Biochemist: A tyrosine on one of the target's strands stands out, forming a hydrophobic patch with a leucine and a second tyrosine. The target is an ABM domain-containing protein, and the binder is a nanobody.

Target sequence: MNTEFTPYYAVIFTSIQTETTEGYAEMSQQMEDLAKVQKGFLGIDSARNTIGITVSYWETLEAIQQWKQHTDHLIAQQKGIKNWYAYYNVKICKVEREYDFSKK

Starting nanobody: EVQVVESGGGLVQPGGSLRLSCAASGFTSSEGIANFAWYRQAPGNQHERVAIIWSGGSTDYRDSVKGRFTISRDNAKNTGYLQMNSLKSEDTAVYYCATRLSLRGGLFRGYDYWGQGTQVTVSS

A model of the two together, with the target as the first chain:
């Protein structure tokens, strides 16, 4: 069996929330569910402590652009700007290689 | 170790149908399958992607097979399928399944795992 690395893209969304958090968890889950059904979606990871970091993985830059322009995603972004985020930053990255470790 | 095994190929007349299967195994309980993709290669040609299905159920197809081929997956069996209808001589090729794995929690890995291929021959 052959293995082969195929470059892909990562969108790194880093945020700091305001004290207003009502509705955030529900909208965040809805956006993850919506992203999962987009063409080209490969995966998503998130963690939040003092800052929030969400990394989504996409097959192509076109898939990222289509996701960014999705009507429901645009609505969620505007609610975040109005209510939930004090700051956010987005980096769009090409992943050209990777390595991993798994115990066992 | 991760294994990807295709089956279901064979000889068929034009207009006929075949169903290909792609069984993936050998991954840990923390790993899932991010996608199943079918590629084909005819002699003298480069590999071309025929269809892909991502973990959320979205699909994409090469224009030349749209309406004739249907990709699907059974997550409980870690198996992908390609239903090929209205086969044409130009569909003759070795068909390869490729899959990408993700870790539990959505951690994606960019490696494709390929099977050895299954021959599809469409000939009168």

How do they meet?

Structural biologist: Every structure and effect here is a computed prediction, not a measurement. Numbering is sequential along each chain, with no antibody scheme. Your patch is target Tyr8, Leu42 and Tyr57, covered by Phe108 of the binder's CDR3. The binder chain then runs along the target's N-terminal strand, while CDR2 rests against target Lys39 and Gly40. Each mutant is compared with the template, the best design so far.

Biochemist: Would W54Y be expected to bind better or worse than the starting template?

Structural biologist: About the same, so the template stays. In CDR2, Trp54 lies against target Lys39 and Gly40. Tyrosine keeps both, reaches target Leu42 and hydrogen-bonds to target Glu59, but the extra contacts bring no evident advantage.

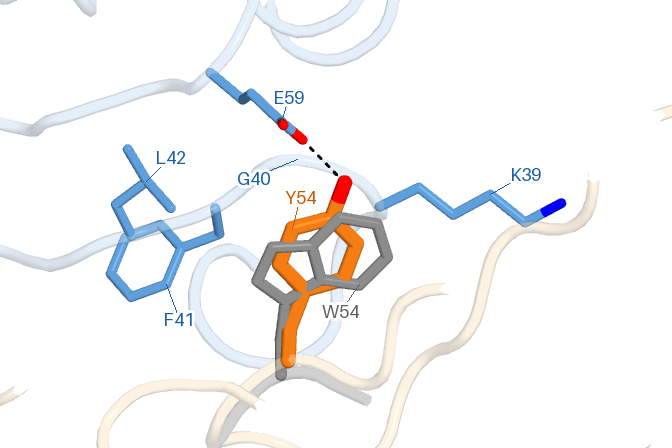
W54Y beside target Lys39, Gly40, Leu42 and Glu59, with the old side chain gray, the new one orange and target residues blue. Each close-up shows one of several predicted models, with close polar atoms joined by dashes; the discussion ignores those that don't recur across predictions.

Biochemist: Is S58Q/G110L predicted to be a stronger binder or a weaker one?

Structural biologist: A weaker one. Binder Ser58 hydrogen-bonds to the backbone of target Val37, and the backbone of binder Gly110 bonds to target Thr6 and Glu98. The mutant cannot be placed reliably, so its contacts are unknown, and either replacement could be responsible.

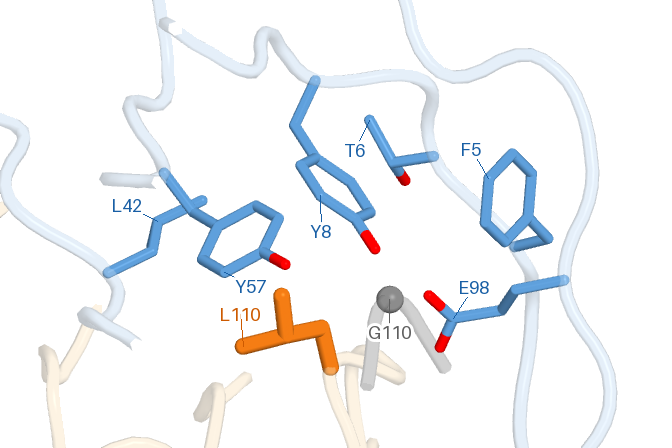
G110L near target Phe5, Thr6, Tyr8 and Glu98.

Biochemist: Choose one label for G106F: beneficial, detrimental or neutral.

Structural biologist: Neutral, by prediction. Gly106 in CDR3 only grazes target Gly43, Ile44 and Asp45. Phenylalanine merely brushes the last two, so its ring apparently finds nothing to settle against.

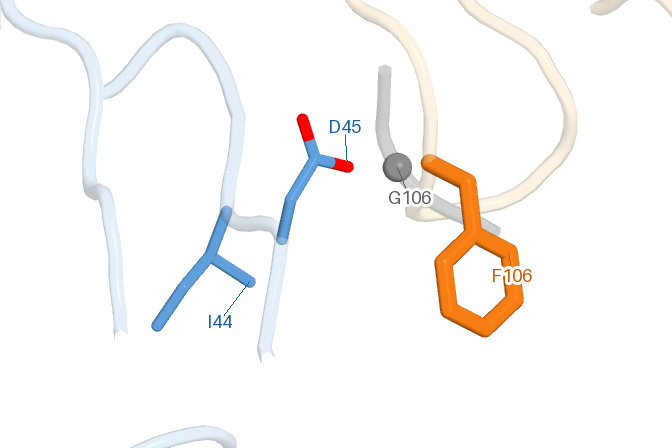
G106F beside target Ile44 and Asp45.

Biochemist: Does F108P make the modelled association less stable?

Structural biologist: No, it is predicted to become more stable, and this is the new template. Proline covers target Tyr8, Leu42 and Tyr57 as phenylalanine does, and its backbone gains a hydrogen bond to Tyr8. Binder Gly106 now pairs with the backbone of target Ile44, and binder Leu107 meets target Tyr57, although binder Tyr111 lets go of target Glu98. Proline restricts the backbone, which may hold the loop in a suitable shape.

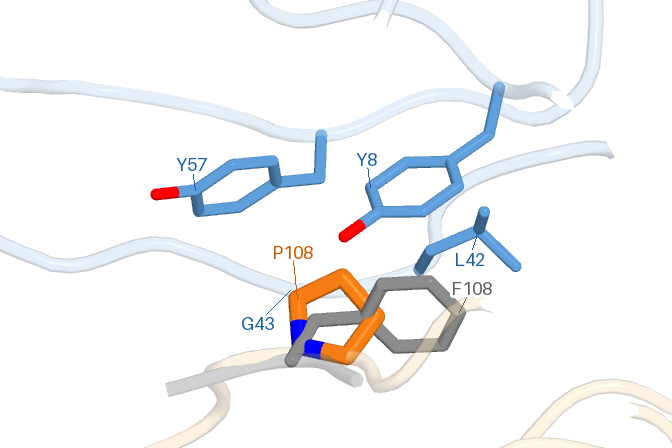
F108P with target Tyr8, Leu42 and Tyr57.

Biochemist: Assume G110R is introduced. Is binding predicted to drop?

Structural biologist: Yes, predicted to drop steeply. Arginine reaches target Phe5, Glu98 and Tyr99 and forms a salt bridge with target Asp100. However, glycine's backbone bond to target Thr6 disappears, as does a salt bridge from binder Asp60 to target Lys39. A long side chain may pry the loop off the strand.

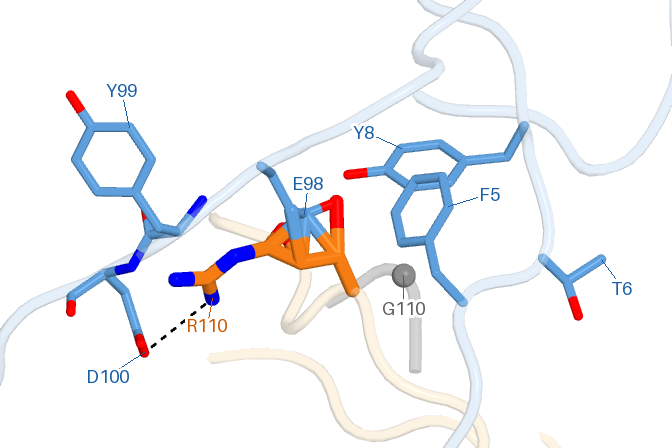
G110R among target Phe5, Thr6, Glu98, Tyr99 and Asp100.

Biochemist: Would W54N/P108Y bind better or worse than the template?

Structural biologist: Far worse, the prediction says. It removes both the proline on the hydrophobic patch and binder Trp54, which in this template also hydrogen-bonds to target Glu59. No dependable arrangement emerges, and the two effects cannot be separated.

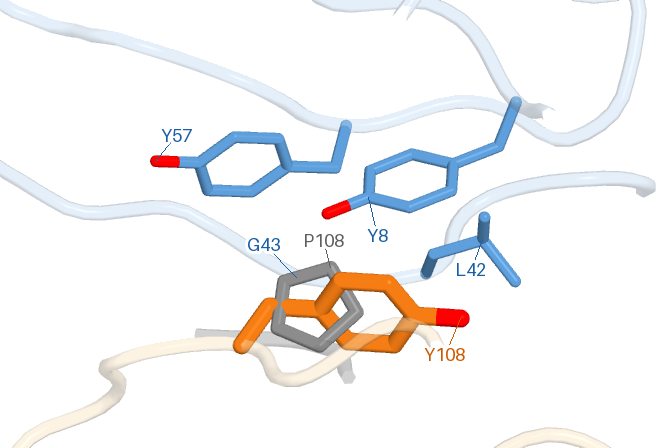
P108Y with target Tyr8, Leu42 and Tyr57.

Biochemist: Which better describes I52V/D112S, a stronger binder or a weaker one?

Structural biologist: Neither; predicted binding is equivalent, and the template stands. Binder Ile52 skims target Glu59, while valine makes no steady contact. At binder position 112, serine loses aspartate's hydrogen bond to target Thr6 but keeps the backbone pairing with target Glu4, which suggests the carboxylate is dispensable.

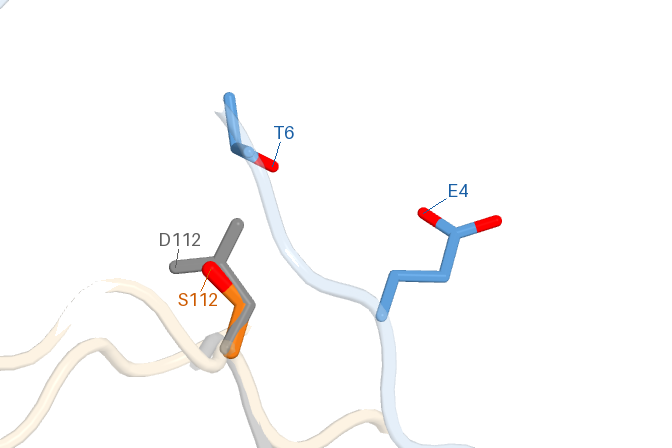
D112S beside target Glu4 and Thr6.

Biochemist: Is P108F/G110A beneficial, detrimental or neutral?

Structural biologist: Strongly detrimental in the prediction, with no trustworthy complex to inspect. The template uses these positions to hold target Tyr8, Thr6 and Glu98. Restoring phenylalanine undoes an earlier gain, but alanine's share of the loss is unknown.

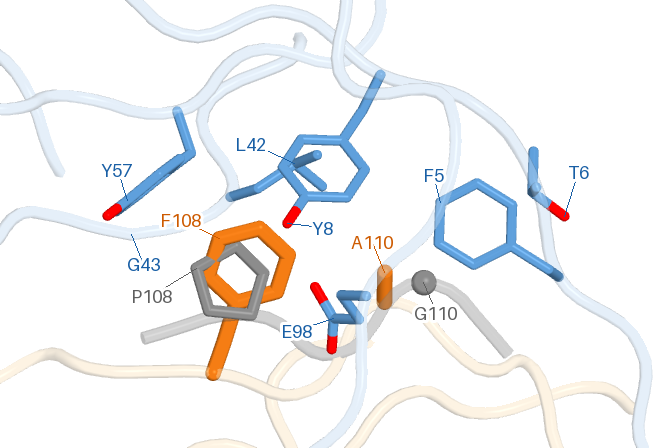
P108F/G110A near target Thr6, Tyr8, Leu42, Tyr57 and Glu98.

Biochemist: Does W54E/G105L make the association less stable?

Structural biologist: Yes, much less stable as computed, and the binder's placement becomes uncertain. Glutamate removes the aromatic surface against target Lys39 and Gly40 and might repel target Glu59. Binder Gly105 hardly meets target Ile44 and Asp45, but leucine there could alter the loop, so neither replacement can be singled out.

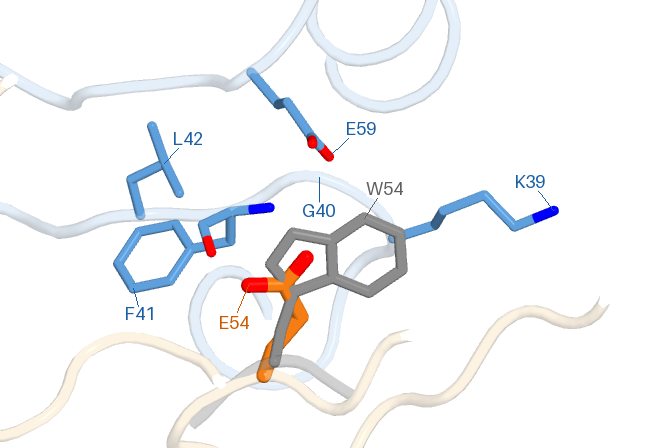
W54E near target Lys39, Gly40 and Glu59.

Biochemist: Suppose T59E/D112L goes in. Is binding predicted to drop?

Structural biologist: No, it is predicted to rise, and both replacements join the template. Binder residue 59 only grazes target Lys39, whether threonine or glutamate. Binder Leu112 keeps the backbone bond with target Glu4 and trades a hydrogen bond to target Thr6 for packing, while binder Trp114 gains a hydrogen bond to Glu4. Those changes may help, as might negative charge near Lys39.

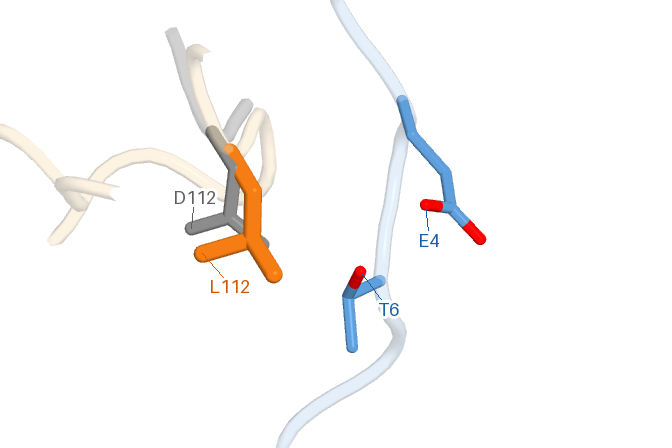
D112L beside target Glu4 and Thr6.

Biochemist: Would N35S/G106K bind better or worse than that template?

Structural biologist: Better, by prediction, and both are carried forward. In CDR1, serine gives up asparagine's faint contact with target Leu42. Binder Lys106 retains glycine's backbone bond to target Ile44, and adds packing and a salt bridge with target Asp45. That charge pairing is the likelier explanation, though this mutant does not isolate it.

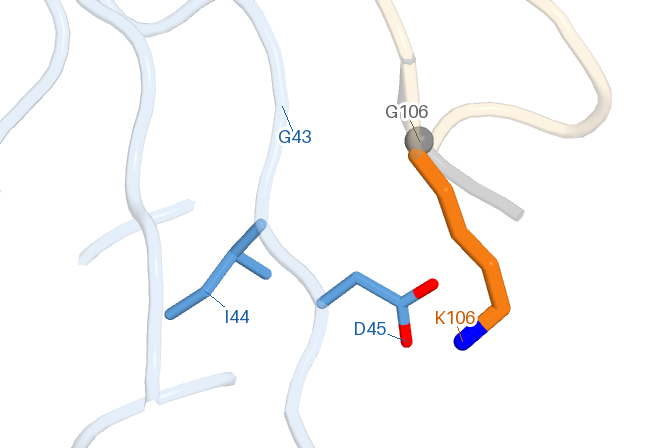
G106K with target Gly43, Ile44 and Asp45.

Biochemist: Is W54F/R100G a stronger binder or a weaker one?

Structural biologist: A much weaker one as modelled, with no convincing bound position. Phenylalanine lacks the donor that binder Trp54 offers target Glu59. Glycine removes the side chain that binder Arg100 lays against target Leu42, and may loosen CDR3. Either loss could matter.

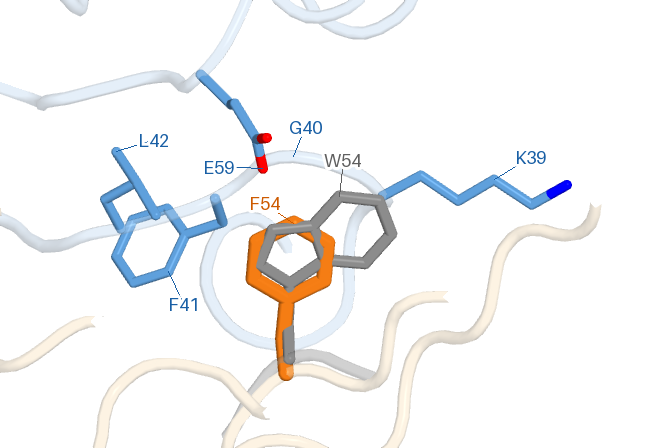
W54F, overlaid on the template's pose, near target Lys39, Gly40 and Glu59.

Biochemist: Which label fits Y111L: beneficial, detrimental or neutral?

Structural biologist: Neutral is the prediction, so tyrosine stays. Binder Tyr111 leans on target Glu4 and Phe5, whereas leucine keeps only Phe5. A hydrophobic contact with that ring seems sufficient.

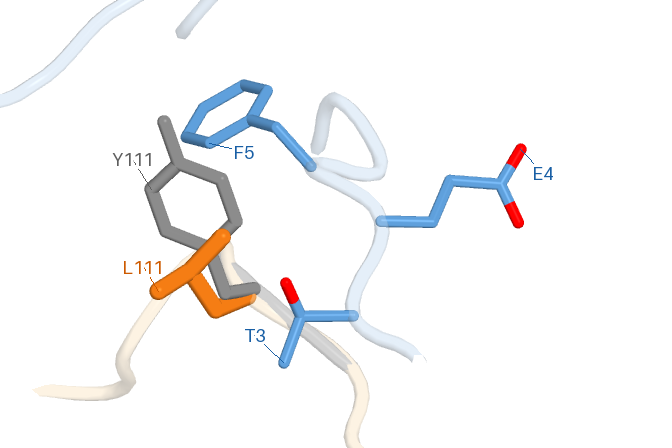
Y111L beside target Thr3, Glu4 and Phe5.

Biochemist: Does S58W/P108V destabilize the association?

Structural biologist: Yes, predicted stability falls sharply. In this template, binder Ser58 touches target Lys39 and bonds to the backbone of target Gln38. Tryptophan spreads across target Val37 through Phe41, while binder Trp54 loses its packing against Lys39 and Gly40 and its bond to target Glu59, perhaps crowded out. Of proline's target partners, valine keeps only Leu42. Both regions are disturbed at once.

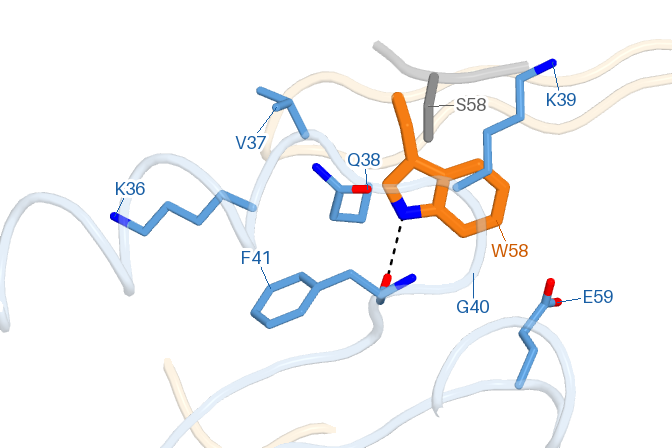
S58W along target Val37, Gln38, Lys39, Gly40 and Phe41.

Biochemist: With W54S/P108W introduced, is binding predicted to drop?

Structural biologist: Yes, a large drop is predicted. Serine is probably too small to replace tryptophan against target Lys39 and Gly40, while tryptophan lacks proline's backbone constraint beside target Tyr8. That remains inference, because the mutant's placement is unreliable.

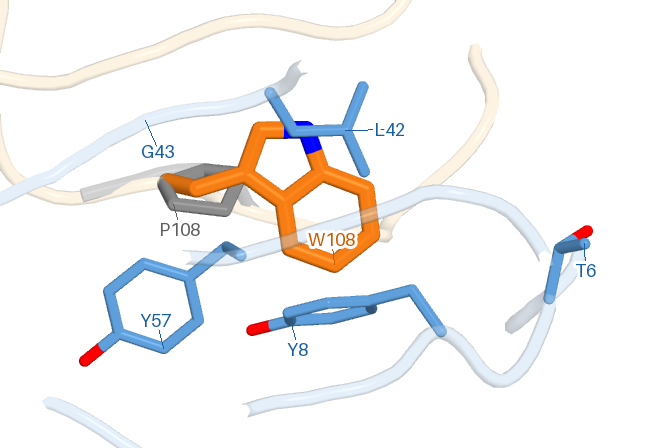
P108W, overlaid on the template's pose, near target Tyr8, Leu42 and Tyr57.

Biochemist: Would P108A/Y111L bind better or worse?

Structural biologist: Worse than the template, as computed. Alanine keeps target Leu42 but loses Tyr8 and Tyr57, and leucine again retains only target Phe5. Since Y111L alone is neutral on this template, losing proline is the probable cause.

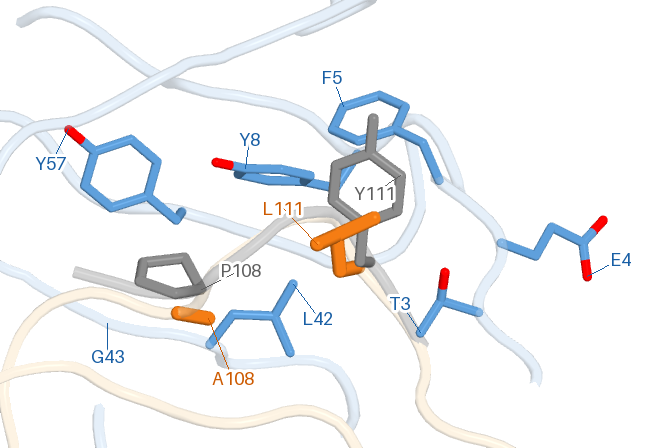
P108A/Y111L with target Glu4, Phe5, Tyr8, Leu42 and Tyr57.

Biochemist: Does G110A/L112R give a stronger binder or a weaker one?

Structural biologist: Neither; it is expected to bind equivalently, so the template is unchanged. Alanine preserves glycine's backbone bonds and nestles against target Phe5, Tyr8 and Glu98. Arginine keeps leucine's contacts, adding a salt bridge to target Glu4 and a hydrogen bond to target Thr6. Binder Arg49 loses its salt bridge with target Glu59, so gains and losses may cancel.

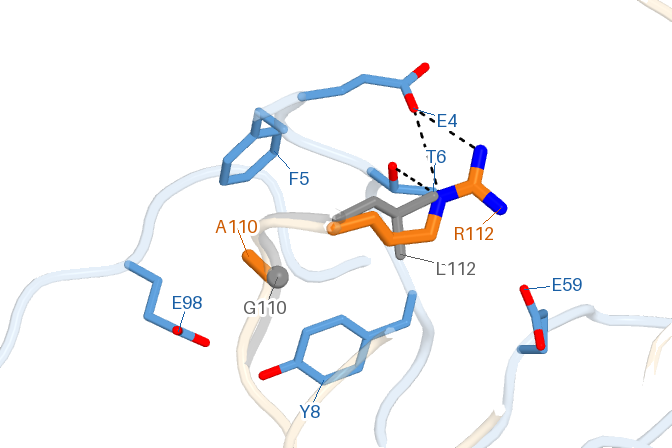
G110A/L112R among target Glu4, Phe5, Thr6, Tyr8 and Glu98.

Biochemist: How would you label W54Y/K106G: beneficial, detrimental or neutral?

Structural biologist: Detrimental, by prediction. Tyrosine maintains tryptophan's contacts and adds target Leu42. Glycine keeps the backbone bond to target Ile44 but forfeits lysine's salt bridge with target Asp45. W54Y alone is neutral on the starting design, which points to the missing lysine, though the background differs.

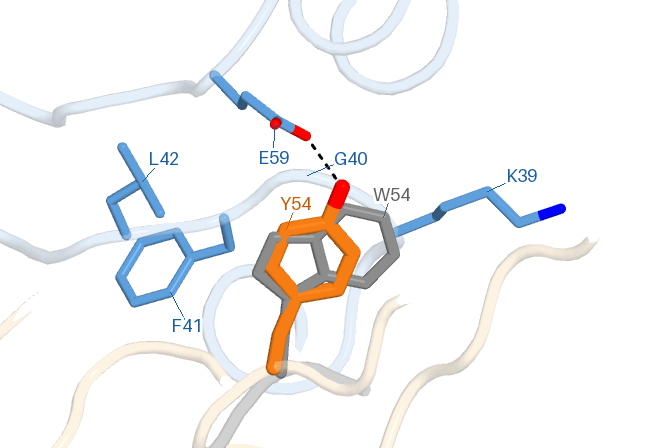
W54Y beside target Lys39, Gly40, Leu42 and Glu59.

Biochemist: Which design is best overall?

Structural biologist: The one carrying N35S/T59E/G106K/F108P/D112L, predicted to bind far better than the start, with a confidently modelled interface.

Final nanobody: EVQVVESGGGLVQPGGSLRLSCAASGFTSSEGIASFAWYRQAPGNQHERVAIIWSGGSEDYRDSVKGRFTISRDNAKNTGYLQMNSLKSEDTAVYYCATRLSLRGKLPRGYLYWGQGTQVTVSS

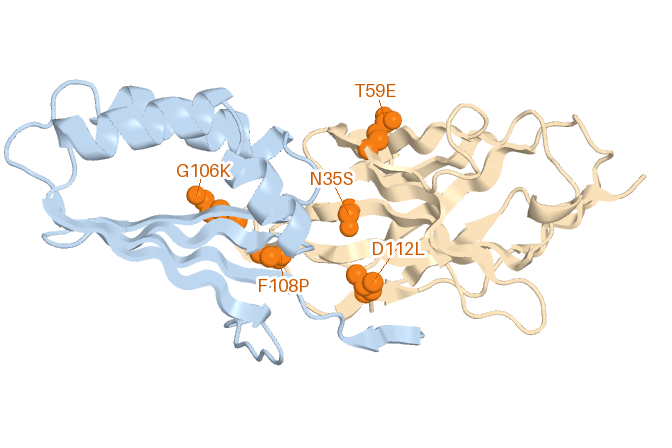
The whole final complex, target pale blue and binder pale orange, with side chains that differ from the start as orange spheres.

Biochemist: What does this target want from a binder?

Structural biologist: The predictions favor backbone pairing, with binder residues 110, 112 and 114 bonded to target Thr6, Glu4 and Asn2. They favor proline at binder position 108, over target Tyr8, Leu42 and Tyr57, and lysine at binder position 106, facing target Asp45. In CDR2, they favor an aromatic hydrogen-bond donor at 54, tryptophan or tyrosine, against target Lys39, Gly40 and Glu59. Binder Arg49 and Asp60 supply salt bridges nearby.

Elsewhere on the binder, position 111 accepts tyrosine or leucine, and 112 tolerates varied side chains, with leucine in the best design. Position 110 seems to need something small: glycine, or alanine in one combination. The predictions argue against bulk there and against replacing Pro108. Less certainly, since the evidence comes from paired replacements, they also disfavor enlarging Ser58 or stripping position 54 of its ring or its donor.